# Substitutions in an antibody Fv against an archaeal cupin

The target is a cupin domain-containing protein from Archaea.

Target sequence: MKIFRYQEATEFEPIAGVRRRMLACGEKAQIVEYFLPKGTIFPLHMHPHEQTGFVERGVLRVSIGGQEYILGAGDGYYIPPNVEHSTTALEDCINVDVFSPPRDEYKDR

The binder is an antibody Fv, starting from: VH: QVQLVQSGAEVKKPGASVKVSCKASGYTFTDKEMNWVRQAPGQGLEWMGNIFPGEGYTNYNEKFKNRVTMTRDTSTSTVYMELSSLRSEDTAVYYCARSIYDVLDYWGQGTLVTVSS VL: DIVMTQSPDSLAVSLGERATINCKSSQSYNDDELTKALVTWYQQKPGQPPKLLIYWTSKLASGVPDRFSGSGSGTDFTLTISSLQAEDVAVYYCQNNFTLPLTFGGGTKVEIK

Modelled complex:
């Protein structure tokens, strides 16, 4: 059992201006926060990890499996394993993603 | 079969506005974003913005945001782009183009807008 | 805004020879695990609208012959026509696919030598 403090999370910059923090990680689930500046396109990709998430702030376009959706604060999404997806910040955004299983490359040591 | 059919050429005076239409067929209109891209004579391509027809959400290139309005009519599967306060440098062919993942996969035939005194 | 710089501005190539078009973006990504900068290529023949040729740097659009290929990473991207055909005379544009506003290169005109 472990408590994760926001101020102690390592901030990573995967793309210029984008910030990522691993907020919590257990055996089967991992919570990650992203800050996306307006105009950021998080490129089309896929992964075996199931992903759920929501928009905490801003307007995010989520493109999943050939469909596009415009999401605002409080709206959630589900991305099945190995489904192509991309996200675009139409305003400065904060979104929170939960991966299952955890993504090893994001784990706090 | 995806088709995007645009309204005809227009001649305008400086200071006027123009409204170009783009009628979509061959797919579910509300599933993909529609973009407007212009091309001045002998020049390259310039993205003006897009509209998501489902909710009507628009995203404009900052260069045009005070002069451009994009709308749609879901009952006719048609998008519109209106550009106001026209200048001679707005003379261009205006294309509508459908997108997914910001890839412009199908383009309309283009609409020439000529701005001359 | 991302500036996409194409070179050369024009290119004359003999039928059946290789044509190579370069596109350079003004920015790249820092993360080598998660994301790659992606570009899209369009072909525009005289008097026609642009046509999607290659997306996501290297994937051919439907109906595009396999003599077309794309590659690149970081800031440097390449469109290659392995054996130029007469119908390939066109202007080719790259597009930034990783930051709004979408921006295009200035174009490369390909001609038969």

The site spans the target's F12–P14–I15 loop, its G39–L44 stretch, and a neighboring surface carrying R61, E68, I70 and L90. Binder residues are always marked heavy or light, and numbering is sequential along each chain. All structures and binding outcomes here come from computation, not measurement. Each round modifies the baseline, the best design so far.

## Round 1

In the presence of heavy Y57L and light N97L, predicted binding appears about the same. Heavy Y57 in CDR-H2 lies against V59, I70 and L90, whereas the smaller leucine keeps only I70. Light position 97 in CDR-L3 grazes I41 either way. Light L34 gains contact with I15 and P43, perhaps compensating. Neither substitution is kept.

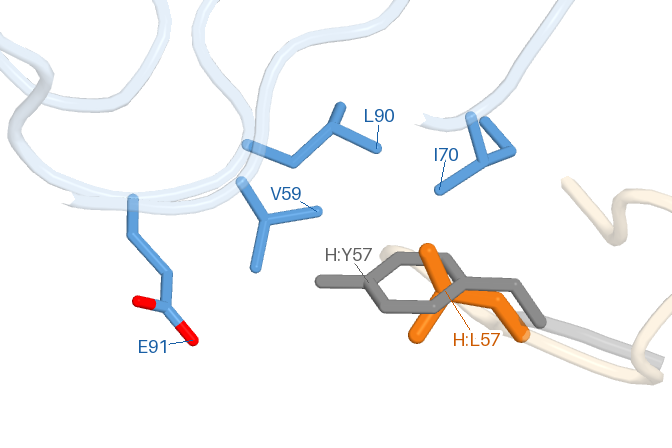
Heavy Y57L near V59, I70, L90 and E91, with the old side chain gray, the new one orange and target residues blue. Only one of the repeated predictions is pictured each time, with dashes for its possible hydrogen bonds; the discussion ignores those that don't recur across predictions.

## Round 2

When light Y29T is modeled, the stability of the complex is essentially unaffected. This CDR-L1 tyrosine rests on I15 and P43 and hydrogen-bonds to the I41 backbone, while threonine only skims P14 and I15. New contacts from light Q27 to A16, and from light L34 to I15 and P43, may offset the loss. The baseline stays.

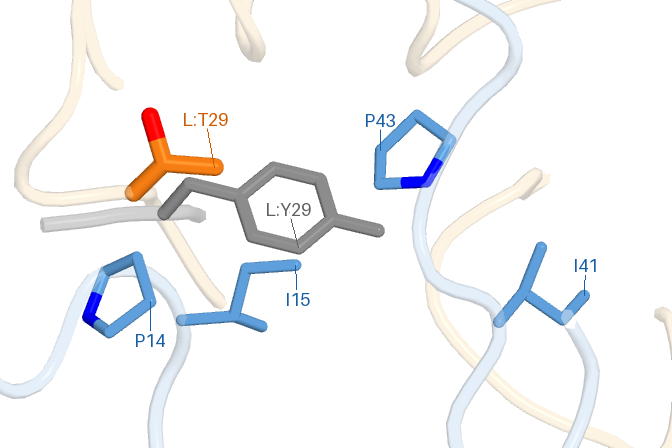
Light Y29T beside P14, I15, I41 and P43.

## Round 3

Logged heavy Y101F and light N97S. Predicted affinity: worsened. In CDR-H3, phenylalanine preserves the packing against L44, S63 and G66 but lacks the hydroxyl that bonds to the G66 backbone. Heavy I100 also loses G66 and E68, while light position 97 remains marginal. The missing bond is a plausible cause, though the substitutions are not separated. Both are dropped.

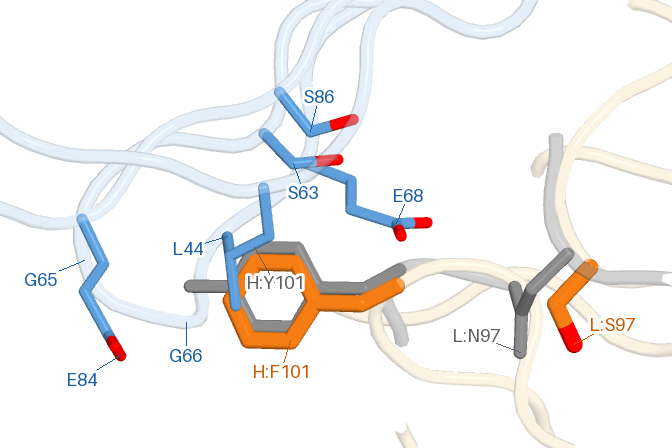
Heavy Y101F and light N97S, with L44, S63, G66 and E68.

## Round 4

With light T99M, predicted binding appears enhanced. Threonine at this CDR-L3 position hardly reaches G39 and I41, and the longer methionine settles against G39. Glycine leaves its backbone exposed, so a flexible nonpolar side chain may help by covering it. Light M99 enters the baseline.

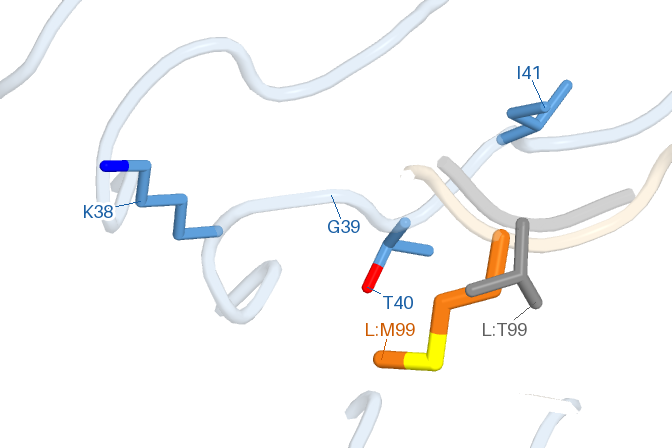
Light T99M alongside K38, G39, T40 and I41.

## Round 5

When light Y29W is modeled, the complex is stabilized. Tyrosine contacts I15 and P43, while tryptophan reaches those plus P14, V18, T40 and F42. The larger indole seems to fill a mostly nonpolar patch between two target segments. Light L38 also picks up P43, and light N30 loses a bond to the E13 backbone. Light W29 is carried forward.

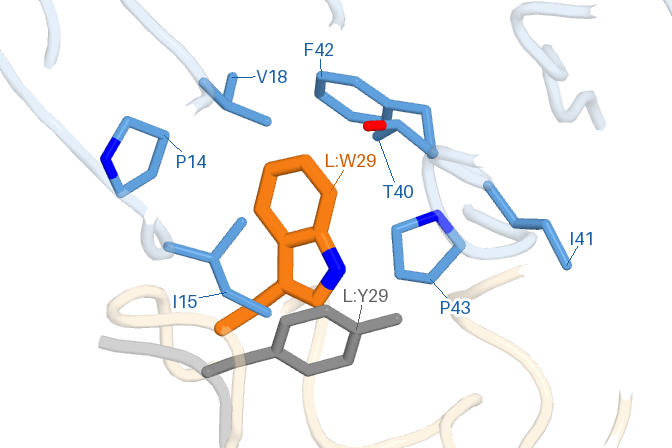
Light Y29W among P14, I15, V18, T40, F42 and P43.

## Round 6

Logged light N30Y and light F98E. Predicted affinity: worsened. Light Y30 retains the backbone bond with P14 and adds contact with F12. Light E98 retains the backbone bond with I41 but gives up phenylalanine's contact with I15. A carboxylate in these nonpolar surroundings probably pays to shed water, making it the likelier liability. Neither is kept.

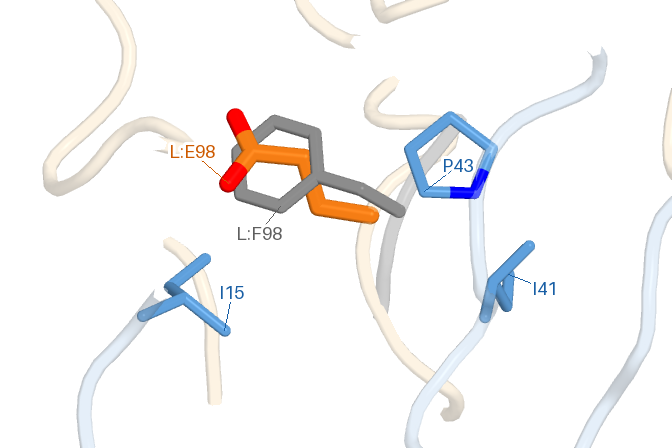
Light F98E near I15, I41 and P43.

## Round 7

In the presence of heavy Y101S, light N97L and light F98I, predicted binding appears enhanced. Heavy S101 gives up the ring's contacts with L44 and S63 and its bond to G66, but adds a hydrogen bond to E68 beside the existing backbone one. Light I98 loses I15 while holding the I41 backbone, and light L97 only brushes I41.

Elsewhere, heavy D102 bonds to T88, light D31 forms a salt bridge with R20, and heavy E33 no longer crowds the like-charged E68. The gain may come from this wider resettling, and no single substitution can claim it. All three join the baseline.

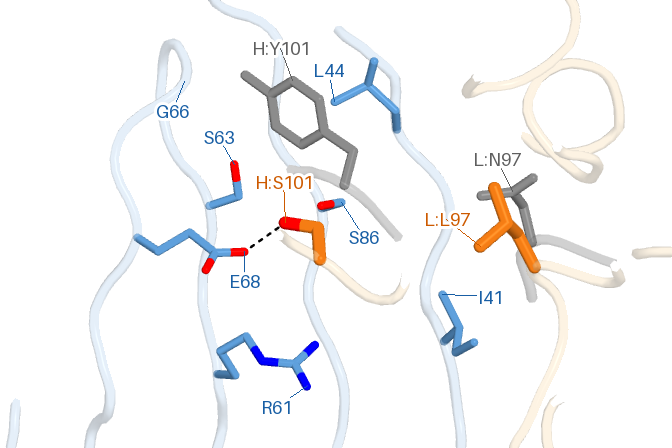
Heavy Y101S and light N97L, with I41, L44, S63, G66 and E68.

## Round 8

When light A37P, light L97P and light I98L are modeled, the complex is strongly destabilized. Light position 37 loses its contact with L44, while light positions 97 and 98 meet I41 as before. Heavy D102 loses I41 and T88, and heavy E33 again approaches E68. Proline restricts the backbone and removes an amide hydrogen, so two of them may distort the loops. The baseline stands.

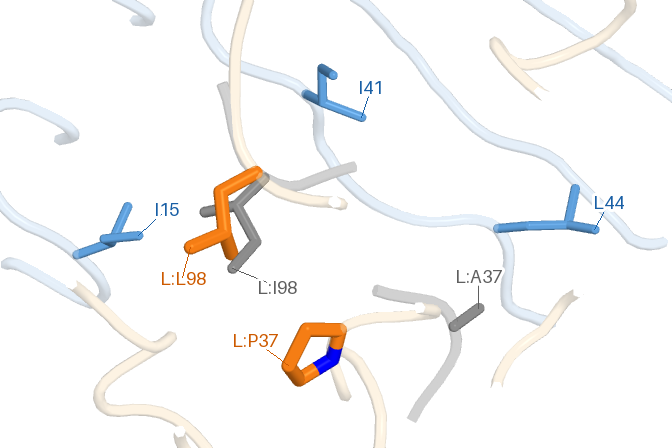
Light I98L and light A37P, with I15, I41 and L44.

## Round 9

Logged light W29D. Predicted affinity: much worsened. Of tryptophan's broad footprint, aspartate retains only I15, adding a hydrogen bond to the A16 backbone. One polar bond apparently cannot replace the lost nonpolar burial, and the charge may be a further cost. Light W29 stays.

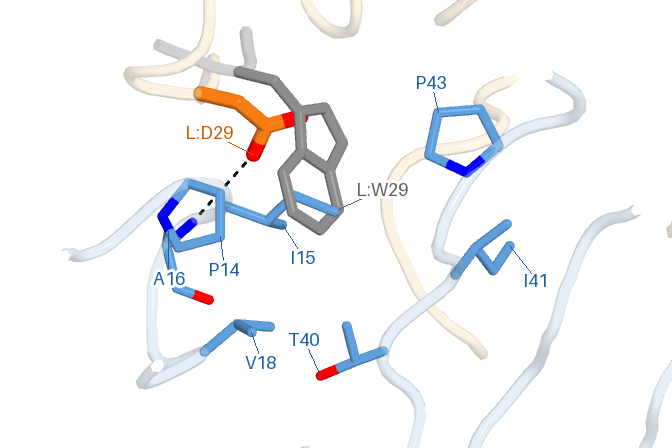
Light W29D among P14, I15, A16, V18, T40 and P43.

## Round 10

With heavy E33D, heavy S101Y and light L34F, predicted binding appears little changed. Heavy D33 in CDR-H1 keeps the R61 salt bridge but sits near the negative E68. Heavy Y101 trades serine's extra E68 bond for packing against L44, S63 and I64 and bonds to the G65 and G66 backbones. Light F34 covers F42, P43 and H45, just as leucine does. Losses elsewhere, including heavy D102 against I41, may cancel any gains. None is adopted.

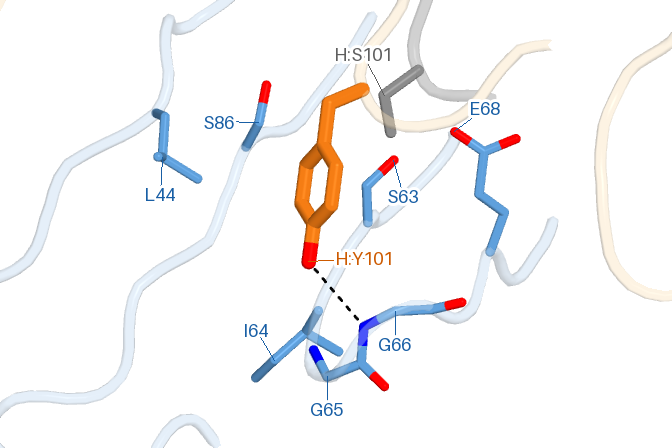
Heavy S101Y near L44, S63, I64, G65, G66 and E68.

## Round 11

When light N30Y and light L100Q are modeled, the complex is stabilized. Light Y30 keeps its hold on P14, adds packing against F12 and R109, and hydrogen-bonds to R109. Light Q100 meets G39 as leucine does, backbone bond included. The new contacts point to tyrosine, whose benefit light E98 may mask in round 6, but it is never tested alone. Both are carried forward.

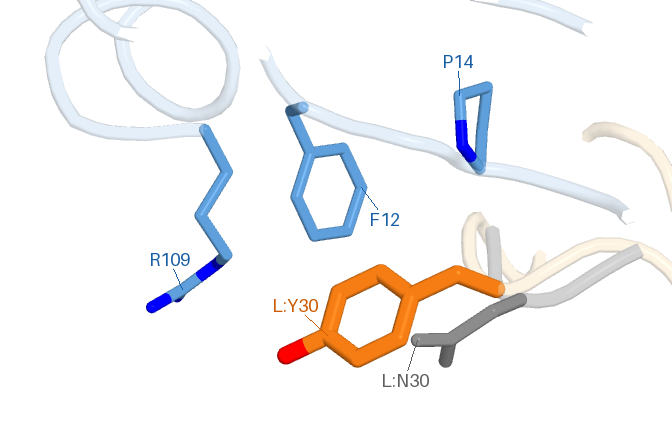
Light N30Y beside F12, P14 and R109.

## Round 12

Logged heavy S101H and light S28G. Predicted affinity: sharply worsened. Histidine reaches L44 and bonds to S63 but forfeits the side-chain bond to E68. Light position 28 has little target contact either way, yet nearby light Y30 loses its packing with F12 and R109. Glycine may loosen CDR-L1, or histidine may shift the docking. Both are discarded.

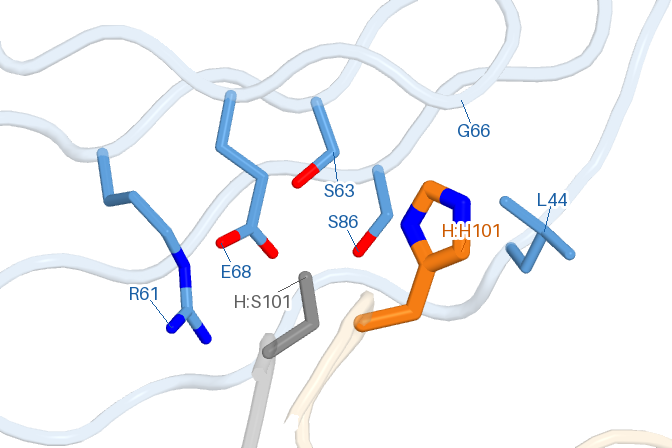
Heavy S101H near L44, R61, S63 and E68.

## Round 13

In the presence of light W29Y and light I98F, predicted binding appears greatly diminished. Both restore starting residues. Light Y29 bonds to the I41 backbone but misses V18 and T40, while light F98 regains I15. The bonds from heavy Y57 to L90 and heavy D102 to T88 disappear. A cost for the smaller ring at light position 29 agrees with round 5, though phenylalanine may contribute. The baseline holds.

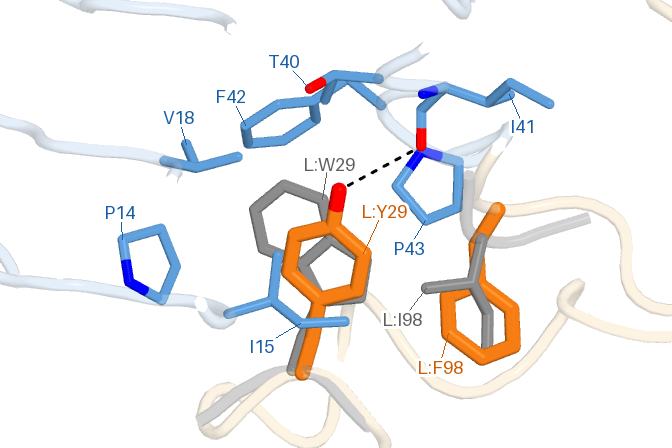
Light W29Y and light I98F, with I15, V18, T40, I41 and P43.

## Round 14

When light E33D and light A37L are modeled, the complex is strongly destabilized. Light E33 forms a salt bridge with R103, despite lying near E105, and the shorter aspartate makes no lasting contact. Light L37 meets P43 in place of alanine's L44, and heavy S101 loses a bond to E68. Shortened reach and added bulk could both matter. Neither is kept.

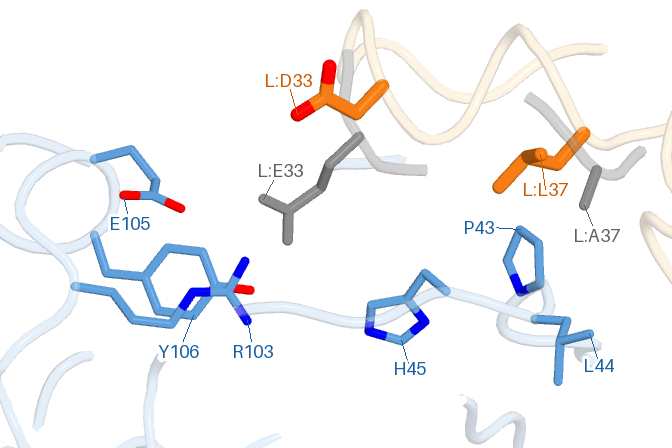
Light A37L and light E33D, with P43, L44, R103 and E105.

## Round 15

Logged light L102A. Predicted affinity: maintained. This CDR-L3 leucine only grazes I41, and alanine has no persistent contact, so there seems little to lose. Heavy Y57 slips from its packing on L90 without evident cost. The baseline is unchanged.

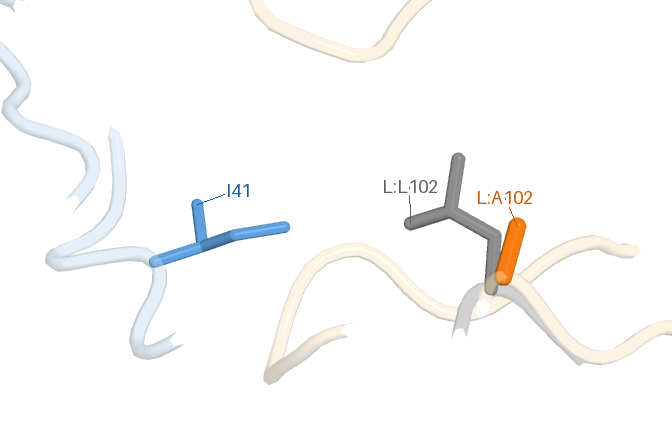
Light L102A near I41.

## Round 16

With light Q100T, predicted binding appears unaffected. Threonine, like glutamine and leucine before it, lies against G39 and pairs with its backbone. A main-chain interaction probably explains this tolerance. Light Q100 remains.

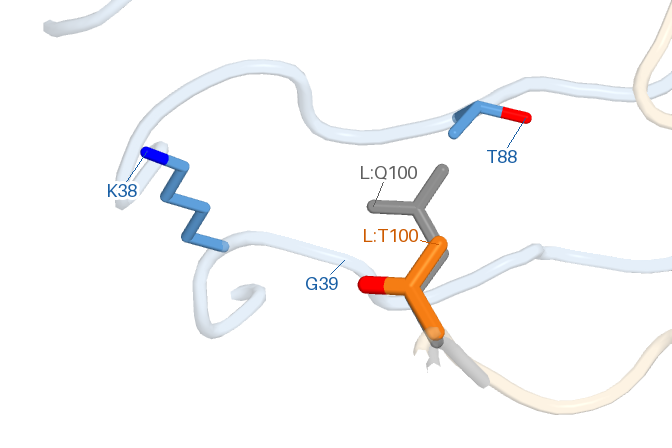
Light Q100T beside K38, G39 and T88.

## The final design

The best design is the baseline from round 11, predicted to bind far better than the start. It carries heavy Y101S and light Y29W, N30Y, N97L, F98I, T99M and L100Q.

Final sequences: VH: QVQLVQSGAEVKKPGASVKVSCKASGYTFTDKEMNWVRQAPGQGLEWMGNIFPGEGYTNYNEKFKNRVTMTRDTSTSTVYMELSSLRSEDTAVYYCARSISDVLDYWGQGTLVTVSS VL: DIVMTQSPDSLAVSLGERATINCKSSQSWYDDELTKALVTWYQQKPGQPPKLLIYWTSKLASGVPDRFSGSGSGTDFTLTISSLQAEDVAVYYCQNLIMQPLTFGGGTKVEIK

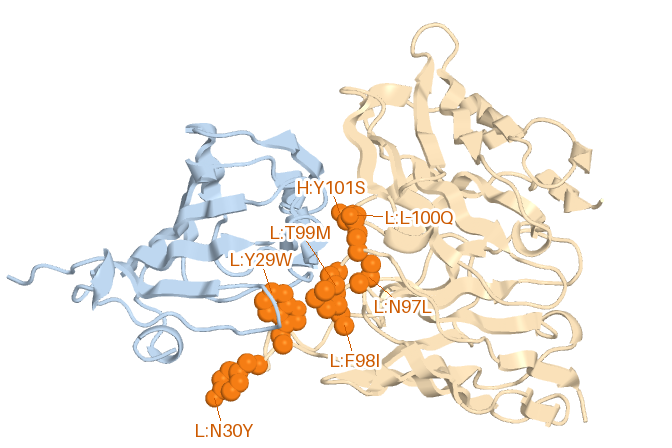
The final complex, with the target pale blue, the binder pale orange and side chains that differ from the start as orange spheres.

## What this target wants

The predictions most clearly favor tryptophan at light 29, spanning the nonpolar patch between the P14 loop and T40–P43. Around it, the favored CDR-L1 places light Y30 against F12 and R109, a hydrophobic light 34 over F42 and P43, and acidic light D31 and E33 opposite R20 and R103.

In CDR-L3, light 98 and 100 bond to the I41 and G39 backbones. The best model has isoleucine at the first, while the second accepts glutamine or threonine. Methionine is favored over threonine between them.

Heavy E33 and D102 pair their negative charges with R61, and aromatic heavy F52 and Y57 cover I70 and L90. Heavy 101 bonds to E68 through its backbone, and the better-faring designs have a hydroxyl there, from serine or tyrosine.

The predictions argue against a smaller or acidic replacement for light W29. Less certainly, because each is tested in combination, they disfavor charge at light 98, a shorter acid at light 33, bulk at light 37, proline at light 37 or 97, glycine at light 28, and phenylalanine or histidine at heavy 101.